Target, an EthD domain-containing protein from an unclassified Microbacterium: MAEQKRRGLLHVQMDIAPEHEDELNTWYWQEHLPERLAVPGFLSGRRFEIVDGGPPKYLAIYDLEDVSVLDSPEYQRLINPPDPRTKEIGRMLNTNIRRVYVEIPRLEA

Starting nanobody, numbered sequentially along the chain: QVQLVESGGGLVQAGGSLRLSCAASRSDPNVRINGWYRQAPGKQRELVADIKILGRLEYADSVKGRFTIARDNAKNTAYLQMNSLKPEDTAVYYCNALYQIGDAWRLWGQGTQVTVSS

Folding the sequences together gives this model.
């Protein structure tokens, strides 16, 4: 009996005071994103800034092989505990919205 | 600084029951309490019960059928119902949460002692 795998999505929105934006962006590109992409099942990661619709200003989207990647030992090691820099950045955030989704399968012809 | 607070531990006779509770020290929508671990003297911390990302409950083999994890989302509180306790269940029990700041990280409670006597 085959079970269809569904792609997962990790959606993270962040906002931070303007004086800390350079630190957030530097940390994200140099440390945070590479660290996440090294986890098996993190297929891609992209960052965006808002142009319309209001805060939060920053969005990160990660494509996941499936959402159970977030239960994996590799992912859990990164968050238990996170390094001190990640904790420091987290304390500076004004807004943090984290959502996990499963893809709705496309209908076949 | 958010902290997890466990309660409900204590001394109980073998065959008895205890119900552990875990709550955040202050209301915080970024704290999602997911699981219980335990550590006996001289041993490593081990999983007891966990609620996985898709809601599946996972239990250590040694507690299946005797322990039940539950979460009350309205109170942001997790519970561990422990029935048919055995002396080998003696340990410090820790709750664990996902703290959803930045991408996320794990928070641990200070622990509550459970002692099961013969």
């Amino acid at each position: 009996m085959a079970e269809q795998k569904r792609r997962g999505l990790l959606h993270v929105q962040m906002d931070i005071a303007p004086e800390h934006e350079d630190e957030l962006n530097t940390w994200y590109w140099q440390e945070h994103l590479p660290e996440r992409l090294a986890v098996p099942g993190f297929l891609s990661g992209r960052r965006f800034e808002i142009v319309d619709g209001g805060p939060p200003k920053y969005l990160a989207i990660y494509d996941l092989e499936d959402v159970s990647v977030l239960d994996s030992p590799e992912y859990q090691r990164l968050i238990n505990p996170p390094d001190p820099r990640t904790k420091e950045i987290g304390r500076m955030l004004n807004t943090n919205i984290r959502r996990v989704y499963v893809e709705i399968p496309r209908l076949e012809a | 600084q958010v902290q997890l607070v466990e309660s409900g531990g204590g001394l109980v006779q073998a065959g008895g029951s205890l119900r552990l509770s875990c709550a955040a020290s202050r209301s915080d929508p970024n704290v999602r309490i997911n699981g219980w671990y335990r550590q006996a003297p001289g041993k490593q911390r081990e999983l007891v019960a966990d609620i996985k990302i898709l809601g599946r409950l996972e239990y250590a083999d040694s507690v299946k059928g005797r322990f039940t994890i539950a979460r009350d989302n309205a109170k942001n509180t997790a519970y561990l119902q422990m029935n048919s306790l055995k002396p080998e269940d003696t340990a410090v029990y820790y709750c664990n949460a996902l703290y959803q700041i930045g991408d996320a990280w794990r928070l641990w409670g200070q622990g509550t002692q459970v002692t099961v006597s013969s």

All structures and outcomes were computed rather than measured, with effects on binding predicted by scoring modelled interfaces.

## Trial 1: K52A

K52A, in CDR2, scored far below the starting design. Binder Lys52 had rested against target Asp71, and with alanine there the nanobody could not be placed reliably. A long, positively charged side chain probably suited this acidic spot, although no salt bridge had been modelled.

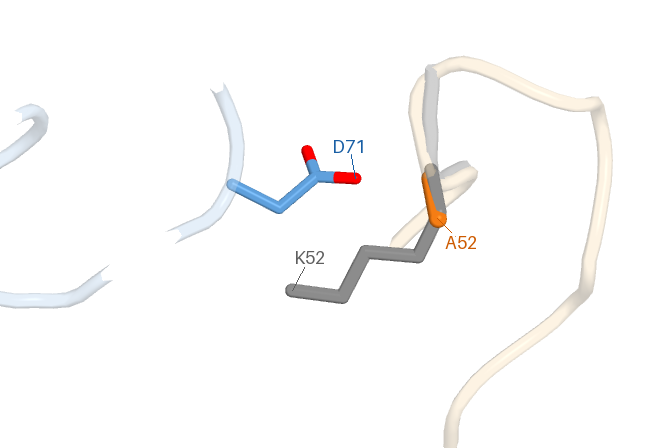
K52A beside target Asp71, with the old side chain in gray, the new one in orange and the target in blue. Here and below, any dashes link polar atoms that lie close in one sampled model; only those that persist from model to model count as bonds in the text.

## Trial 2: L98Q+W105V

The calculation disfavored L98Q+W105V relative to the starting design. In CDR3, Leu98 had only grazed the target, whereas Trp105 had lain against target Ile79, Pro82, Lys87 and Gly90. The variant gave no dependable complex. Valine may have been too small to cover that patch, but the two swaps were not separated.

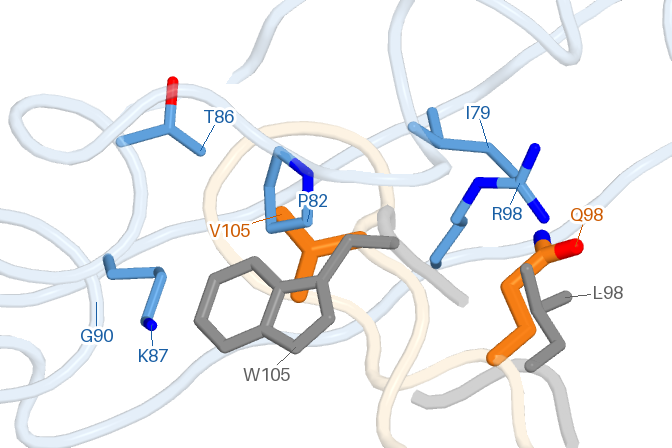
L98Q+W105V with target Ile79, Pro82, Thr86, Lys87, Gly90 and Arg98.

## Trial 3: D103N+A104Q

D103N+A104Q fell far below the starting design. Binder Asp103 had formed salt bridges with target Arg36 and Arg98 and a hydrogen bond to target Tyr75, while binder Ala104 lay against the same Arg98. No clear binding mode emerged for the variant. Asparagine keeps the shape of aspartate without its charge, so lost ion pairing was a plausible cause, though the larger glutamine may have contributed.

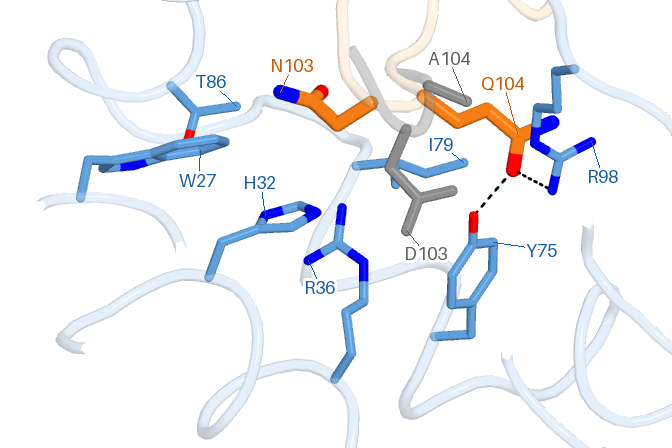
D103N+A104Q among target residues including His32, Arg36, Tyr75 and Arg98.

## Trial 4: W105Y

W105Y scored above the starting design and became the best design so far. The tyrosine kept the tryptophan's contacts with target Ile79, Pro82 and Lys87 and gave up the one with Gly90. A smaller aromatic ring thus seemed sufficient for this largely nonpolar surface, but the contacts did not explain why it was preferred.

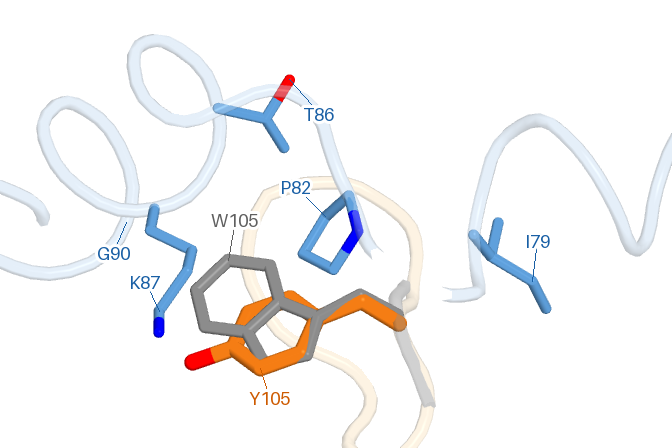
W105Y with target Ile79, Pro82, Thr86, Lys87 and Gly90.

## Trial 5: N30R+D103S

Added to the W105Y design, N30R+D103S was strongly disfavored by the calculation. Asn30 in CDR1 had only brushed target Asn96, while binder Asp103 had paired with target Arg36 and Arg98. The variant's placement was uncertain. Removing the acid again seemed the likelier cause, although an effect of the added arginine could not be excluded.

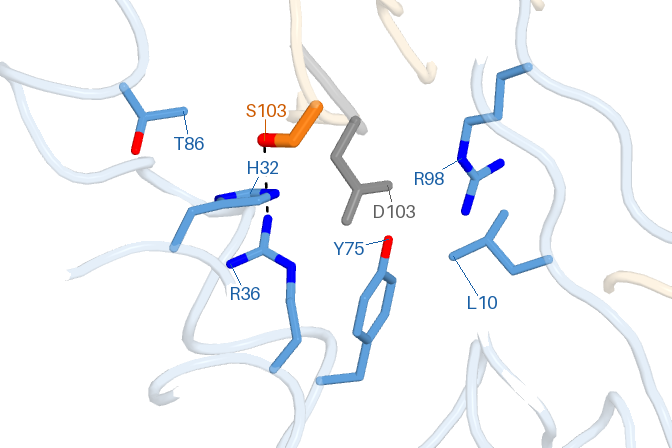
D103S with target Leu10, His32, Arg36, Tyr75, Thr86 and Arg98.

## Trial 6: G102L+R106P

G102L+R106P scored below the best design so far. The backbone of binder Gly102 had hydrogen-bonded to target His32 and Asn96. Binder Arg106 had bonded to target Gln76 and shared a main-chain hydrogen bond with target Ile79. Proline lacks an amide hydrogen and restricts the backbone, so it may have disturbed this pairing, but there was no reliable model to show what either swap did.

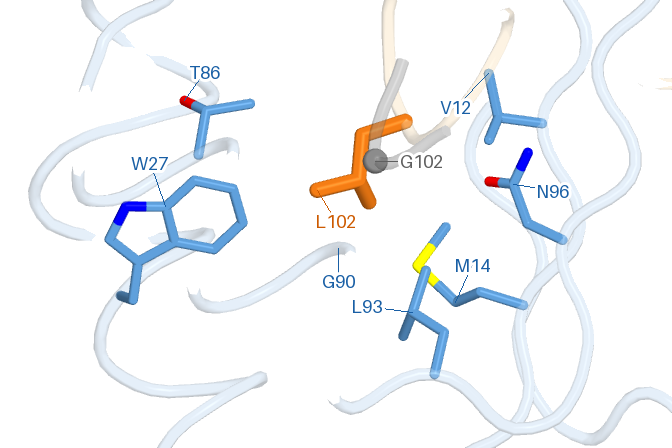
G102L among target residues including Trp27, Thr86, Leu93 and Asn96.

## Trial 7: G102I+Y105F

G102I+Y105F scored far above the W105Y design, and both swaps were carried forward. Binder Ile102 kept the backbone hydrogen bond to target Asn96, lost the one to His32, and filled a pocket lined by target Trp27, His32, Thr86, Ile89, Gly90 and Leu93. Binder Phe105 stayed on target Pro82 and Lys87, exchanging Ile79 for Thr86, and binder Asp103 gained packing against target Arg36 and Tyr75. Burying a hydrophobic side chain where glycine had offered none was a plausible source of the gain, although neither swap was tested alone.

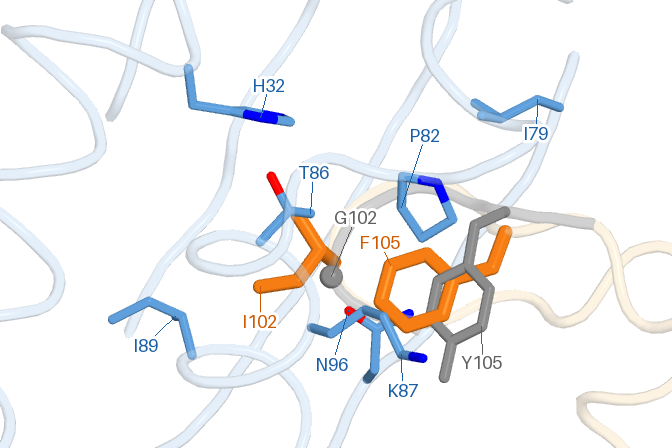
G102I+Y105F with target His32, Ile79, Pro82, Thr86, Lys87, Ile89 and Asn96.

## Trial 8: D103P

The calculation strongly disfavored D103P against the best design so far, which now carried Ile102 and Phe105. The proline touched only target Thr86, losing the salt bridges to target Arg36 and Arg98 and the hydrogen bonds to Tyr75 and Arg98. Nearby, binder Gln100 lost its backbone bond to target Asn96, and binder Ile102 shifted from target Trp27 toward Val12 and Met14. The aspartate appeared both to supply charge and to hold the loop in position.

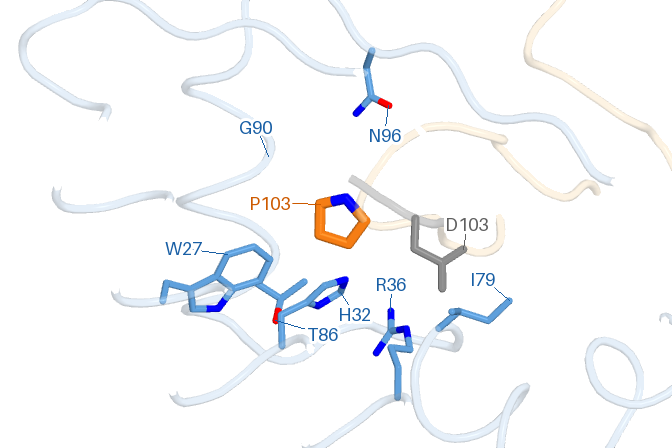
D103P among target residues including Trp27, His32, Arg36 and Thr86.

## Trial 9: I102V+F105G

I102V+F105G scored far below the best design so far. Binder Val102 remained in the pocket and reached target Tyr28, but no longer met Thr86, Gly90 or Leu93. Binder Gly105 made only glancing contact with target Ile79 and Pro82, and binder Ile101 came away from target Gly90 and Asn96. Both swaps removed nonpolar surface, which probably left the site less well filled.

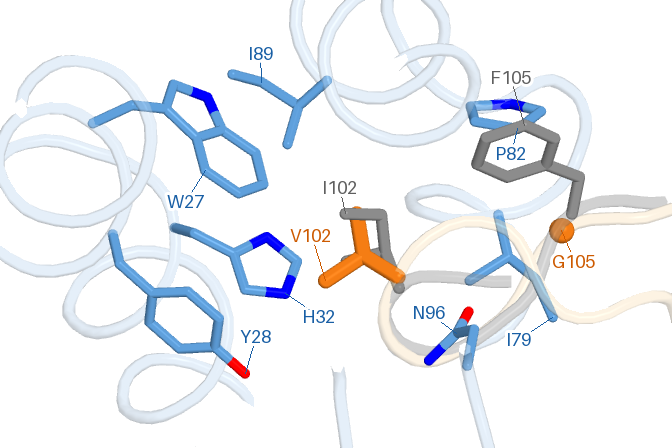
I102V+F105G with target Trp27, Tyr28, His32, Ile79, Pro82, Ile89 and Asn96.

## Trial 10: N30T+I102F

N30T+I102F was heavily disfavored. Binder position 30 went from marginal contact to no consistent contact. Binder Phe102 retained target Trp27, Thr86, Gly90 and Leu93 but lost His32 and Ile89, while binder Gln100 lost its hold on target Asn96 and Arg98. The broad, flat ring may have fitted the pocket less well than isoleucine and displaced its neighbors, though its effect was not isolated.

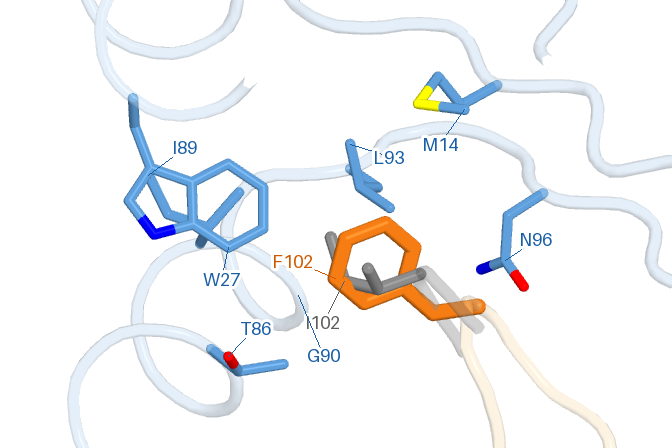
I102F with target Met14, Trp27, Thr86, Ile89, Gly90, Leu93 and Asn96.

## Trial 11: L54F

With L54F in CDR2, the nanobody scored below the best design so far. Phenylalanine kept the leucine's contact with target Val67 and also reached target Val102, but binder Lys52 parted from target Asp71. In line with K52A, that loss may have outweighed the added hydrophobic contact.

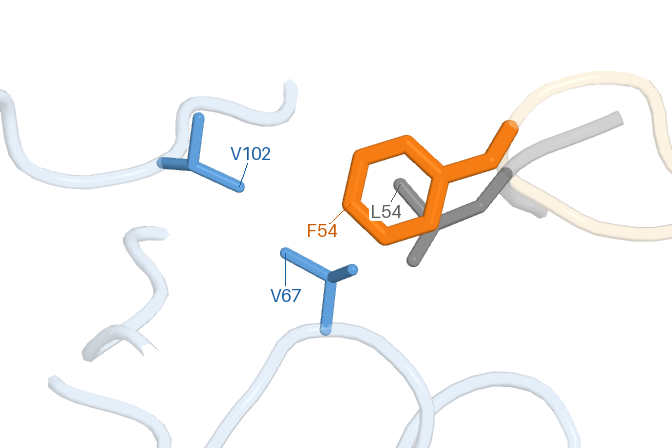
L54F beside target Val67 and Val102.

## Trial 12: A104W+F105Y

A104W+F105Y came out far below the best design so far. Binder Ala104 had sat against target Arg98, and binder Phe105 against target Pro82, Thr86 and Lys87; the new contacts could not be established. Because tyrosine had been favored at position 105 in trial 4, crowding by the much larger Trp104 was the more likely explanation.

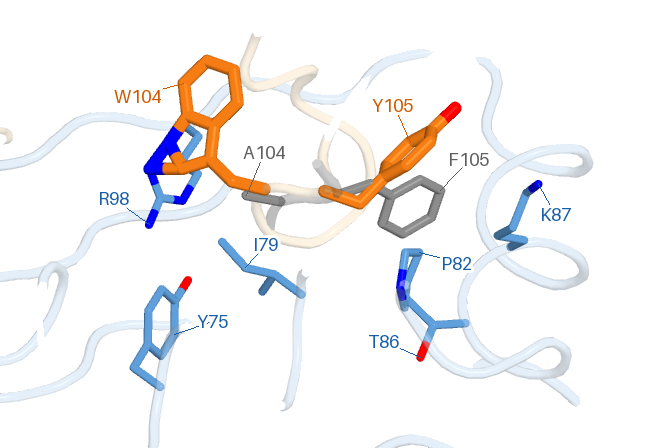
A104W+F105Y with target Tyr75, Ile79, Pro82, Thr86, Lys87 and Arg98.

## Trial 13: I53V+I101Y

The calculation strongly disfavored I53V+I101Y. Binder Ile53 had contacted target Val67 and Asp71, with a backbone hydrogen bond to the latter, and binder Ile101 had lain along target Gly90, Leu93 and Asn96. The variant had no well-defined position on the target. Either reduced packing in CDR2 or extra bulk in CDR3 could have been responsible.

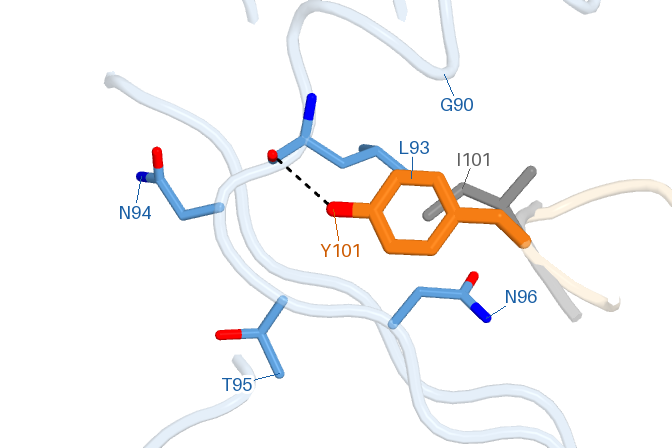
I101Y with target Gly90, Leu93, Asn94, Thr95 and Asn96.

## Trial 14: L98F+F105L

L98F+F105L scored far below the best design so far and yielded no trustworthy complex. Binder Leu98 had been at the fringe of the interface, while binder Phe105 had covered target Pro82, Thr86 and Lys87. Aromatic rings often stack well on proline, which may explain a preference for one here, but enlarging residue 98 could also have distorted the base of CDR3.

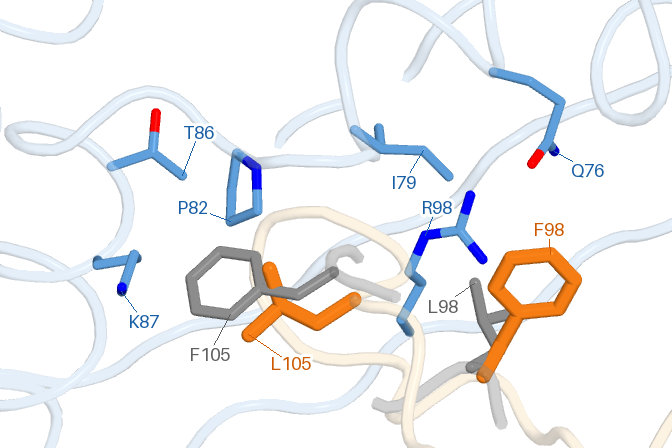
L98F+F105L with target Gln76, Ile79, Pro82, Thr86, Lys87 and Arg98.

## Trial 15: L54I+R106D

L54I+R106D was disfavored by a wide margin. Binder Leu54 had touched target Val67, and binder Arg106 had stretched along target Ile79 and Asn80 while bonding to Gln76. The variant's geometry was unresolved. A short, acidic aspartate would probably not reproduce that reach, although altered branching at position 54 may also have mattered.

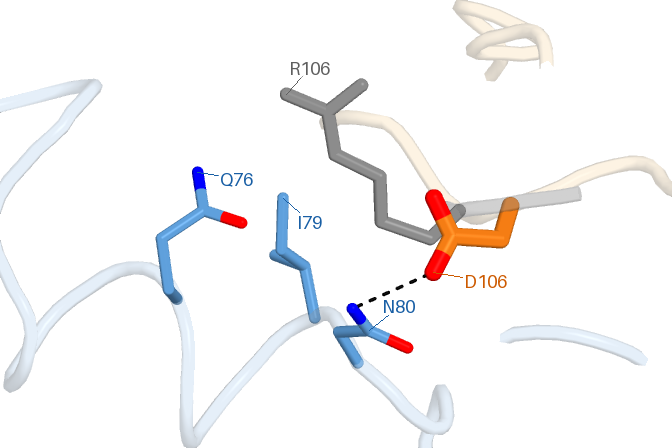
R106D with target Gln76, Ile79 and Asn80.

## Trial 16: I102L+R106E

The pair I102L+R106E scored far below the best design so far. Binder Ile102 had occupied the pocket at target Trp27, and binder Arg106 had engaged target Gln76, Ile79 and Asn80. No convincing arrangement was found after the swaps. The changed shape at 102, the reversed charge at 106, or both could have caused the drop.

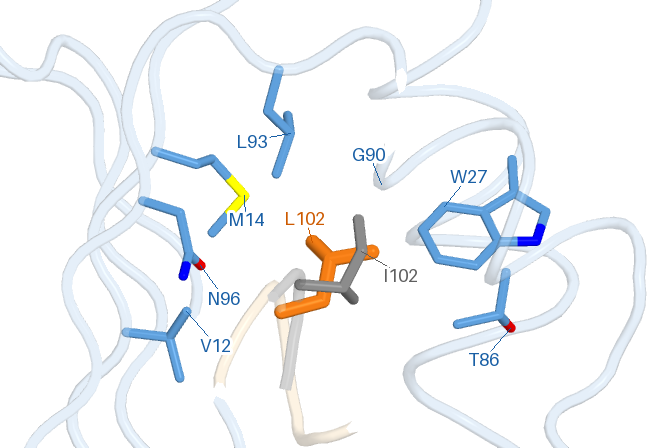
I102L among target residues including Trp27, Thr86, Leu93 and Asn96.

## Trial 17: D103E

D103E was strongly disfavored by the calculation. Glutamate kept the salt bridge to target Arg36 and the backbone hydrogen bond to target Arg98, but lost the salt bridge to that second arginine and bonded to target Tyr62 instead of Tyr75. Negative charge alone therefore seemed insufficient: the extra methylene probably carried the carboxylate past the point where it could engage both arginines.

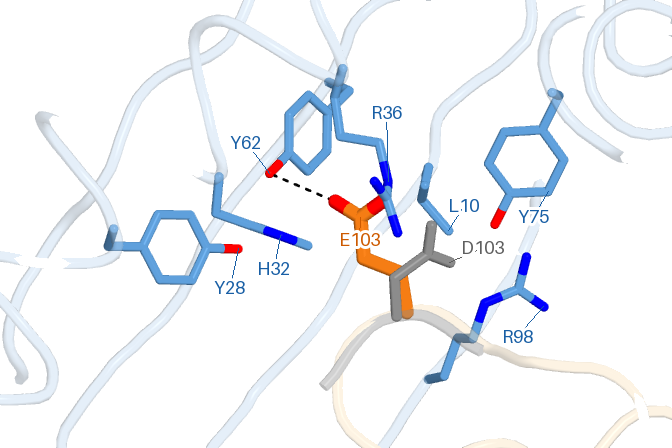
D103E among target residues including His32, Arg36, Tyr62, Tyr75 and Arg98.

## Trial 18: I101V+F105Y

I101V+F105Y scored above the best design so far and replaced it. Binder Val101 kept the contact with target Gly90 but not those with Leu93 and Asn96. Binder Tyr105 stayed on target Pro82 and Lys87 and regained Ile79 in place of Thr86. These changes offered no clear explanation for the gain, and neither swap could be credited alone.

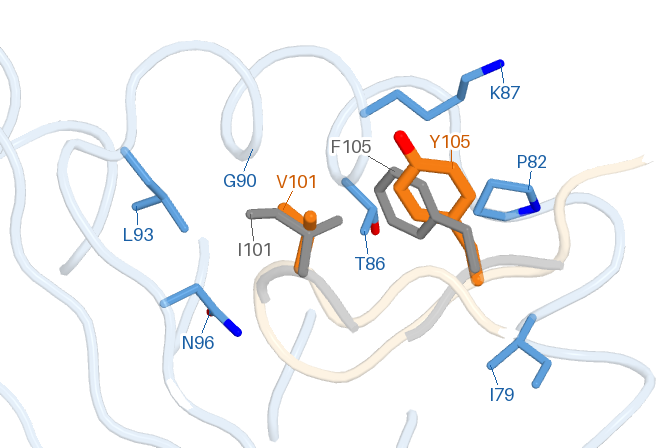
I101V+F105Y with target Ile79, Pro82, Thr86, Lys87, Gly90, Leu93 and Asn96.

## Trial 19: I53Y+I102L

I53Y+I102L fell far below the design carrying Val101, Ile102 and Tyr105. Binder Tyr53 stayed on target Asp71 but left Val67 for target Leu70 and Val100, adding a hydrogen bond to target Arg98. Binder Leu102 lost target His32 and Ile89, and binder Asp103 lost its salt bridge to target Arg98 and its packing against Tyr75. Poorer pocket filling and disturbed ion pairing may both have contributed.

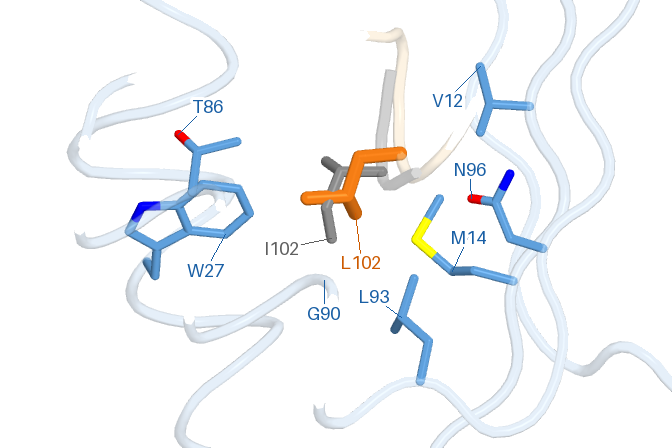
I102L with target Val12, Met14, Trp27, Thr86, Gly90, Leu93 and Asn96.

## Overall best design

The overall best came from trial 18. It differed from the starting nanobody by I101V+G102I+W105Y and scored far above it. Its interface was predicted with confidence, although binder Arg32 lay near the like-charged target Arg98.

Final sequence: QVQLVESGGGLVQAGGSLRLSCAASRSDPNVRINGWYRQAPGKQRELVADIKILGRLEYADSVKGRFTIARDNAKNTAYLQMNSLKPEDTAVYYCNALYQVIDAYRLWGQGTQVTVSS

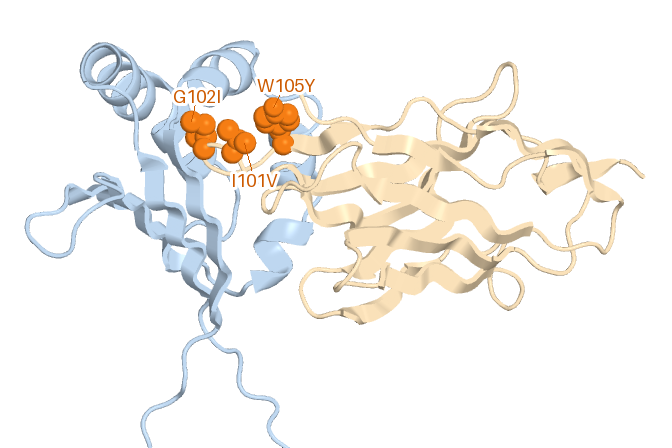
The whole final complex, with the target in pale blue, the binder in pale orange and side chains that differ from the start as orange spheres.

## What the predictions favored

The predictions favored an interface carried mainly by CDR3. The clearest preference was for aspartate at binder position 103, pairing with target Arg36 and Arg98 and bonding to Tyr75; even glutamate was strongly disfavored. Beside it, binder Ile102 filled the largely hydrophobic pocket around target Trp27, Ile89 and Leu93. Designs with valine, leucine or phenylalanine there scored lower, though each carried a second swap. Binder position 105 suited an aromatic ring against target Pro82 and Lys87, with tyrosine favored over tryptophan.

Around this core, the favored binder had modest side chains at Val101 and Ala104, Gln100 against target Asn96 and Arg98, Arg106 along target Gln76, Ile79 and Asn80, and framework Trp108 on target Asn80. In CDR2, Lys52 met target Asp71, and the aliphatic Ile53 and Leu54 covered target Val67.

Single swaps argued against replacing binder Asp103, truncating Lys52 or putting phenylalanine at 54. With less certainty, paired swaps argued against bulky residues at binder positions 53, 101 and 104, nonaromatic residues at 105, and proline or an acid at 106.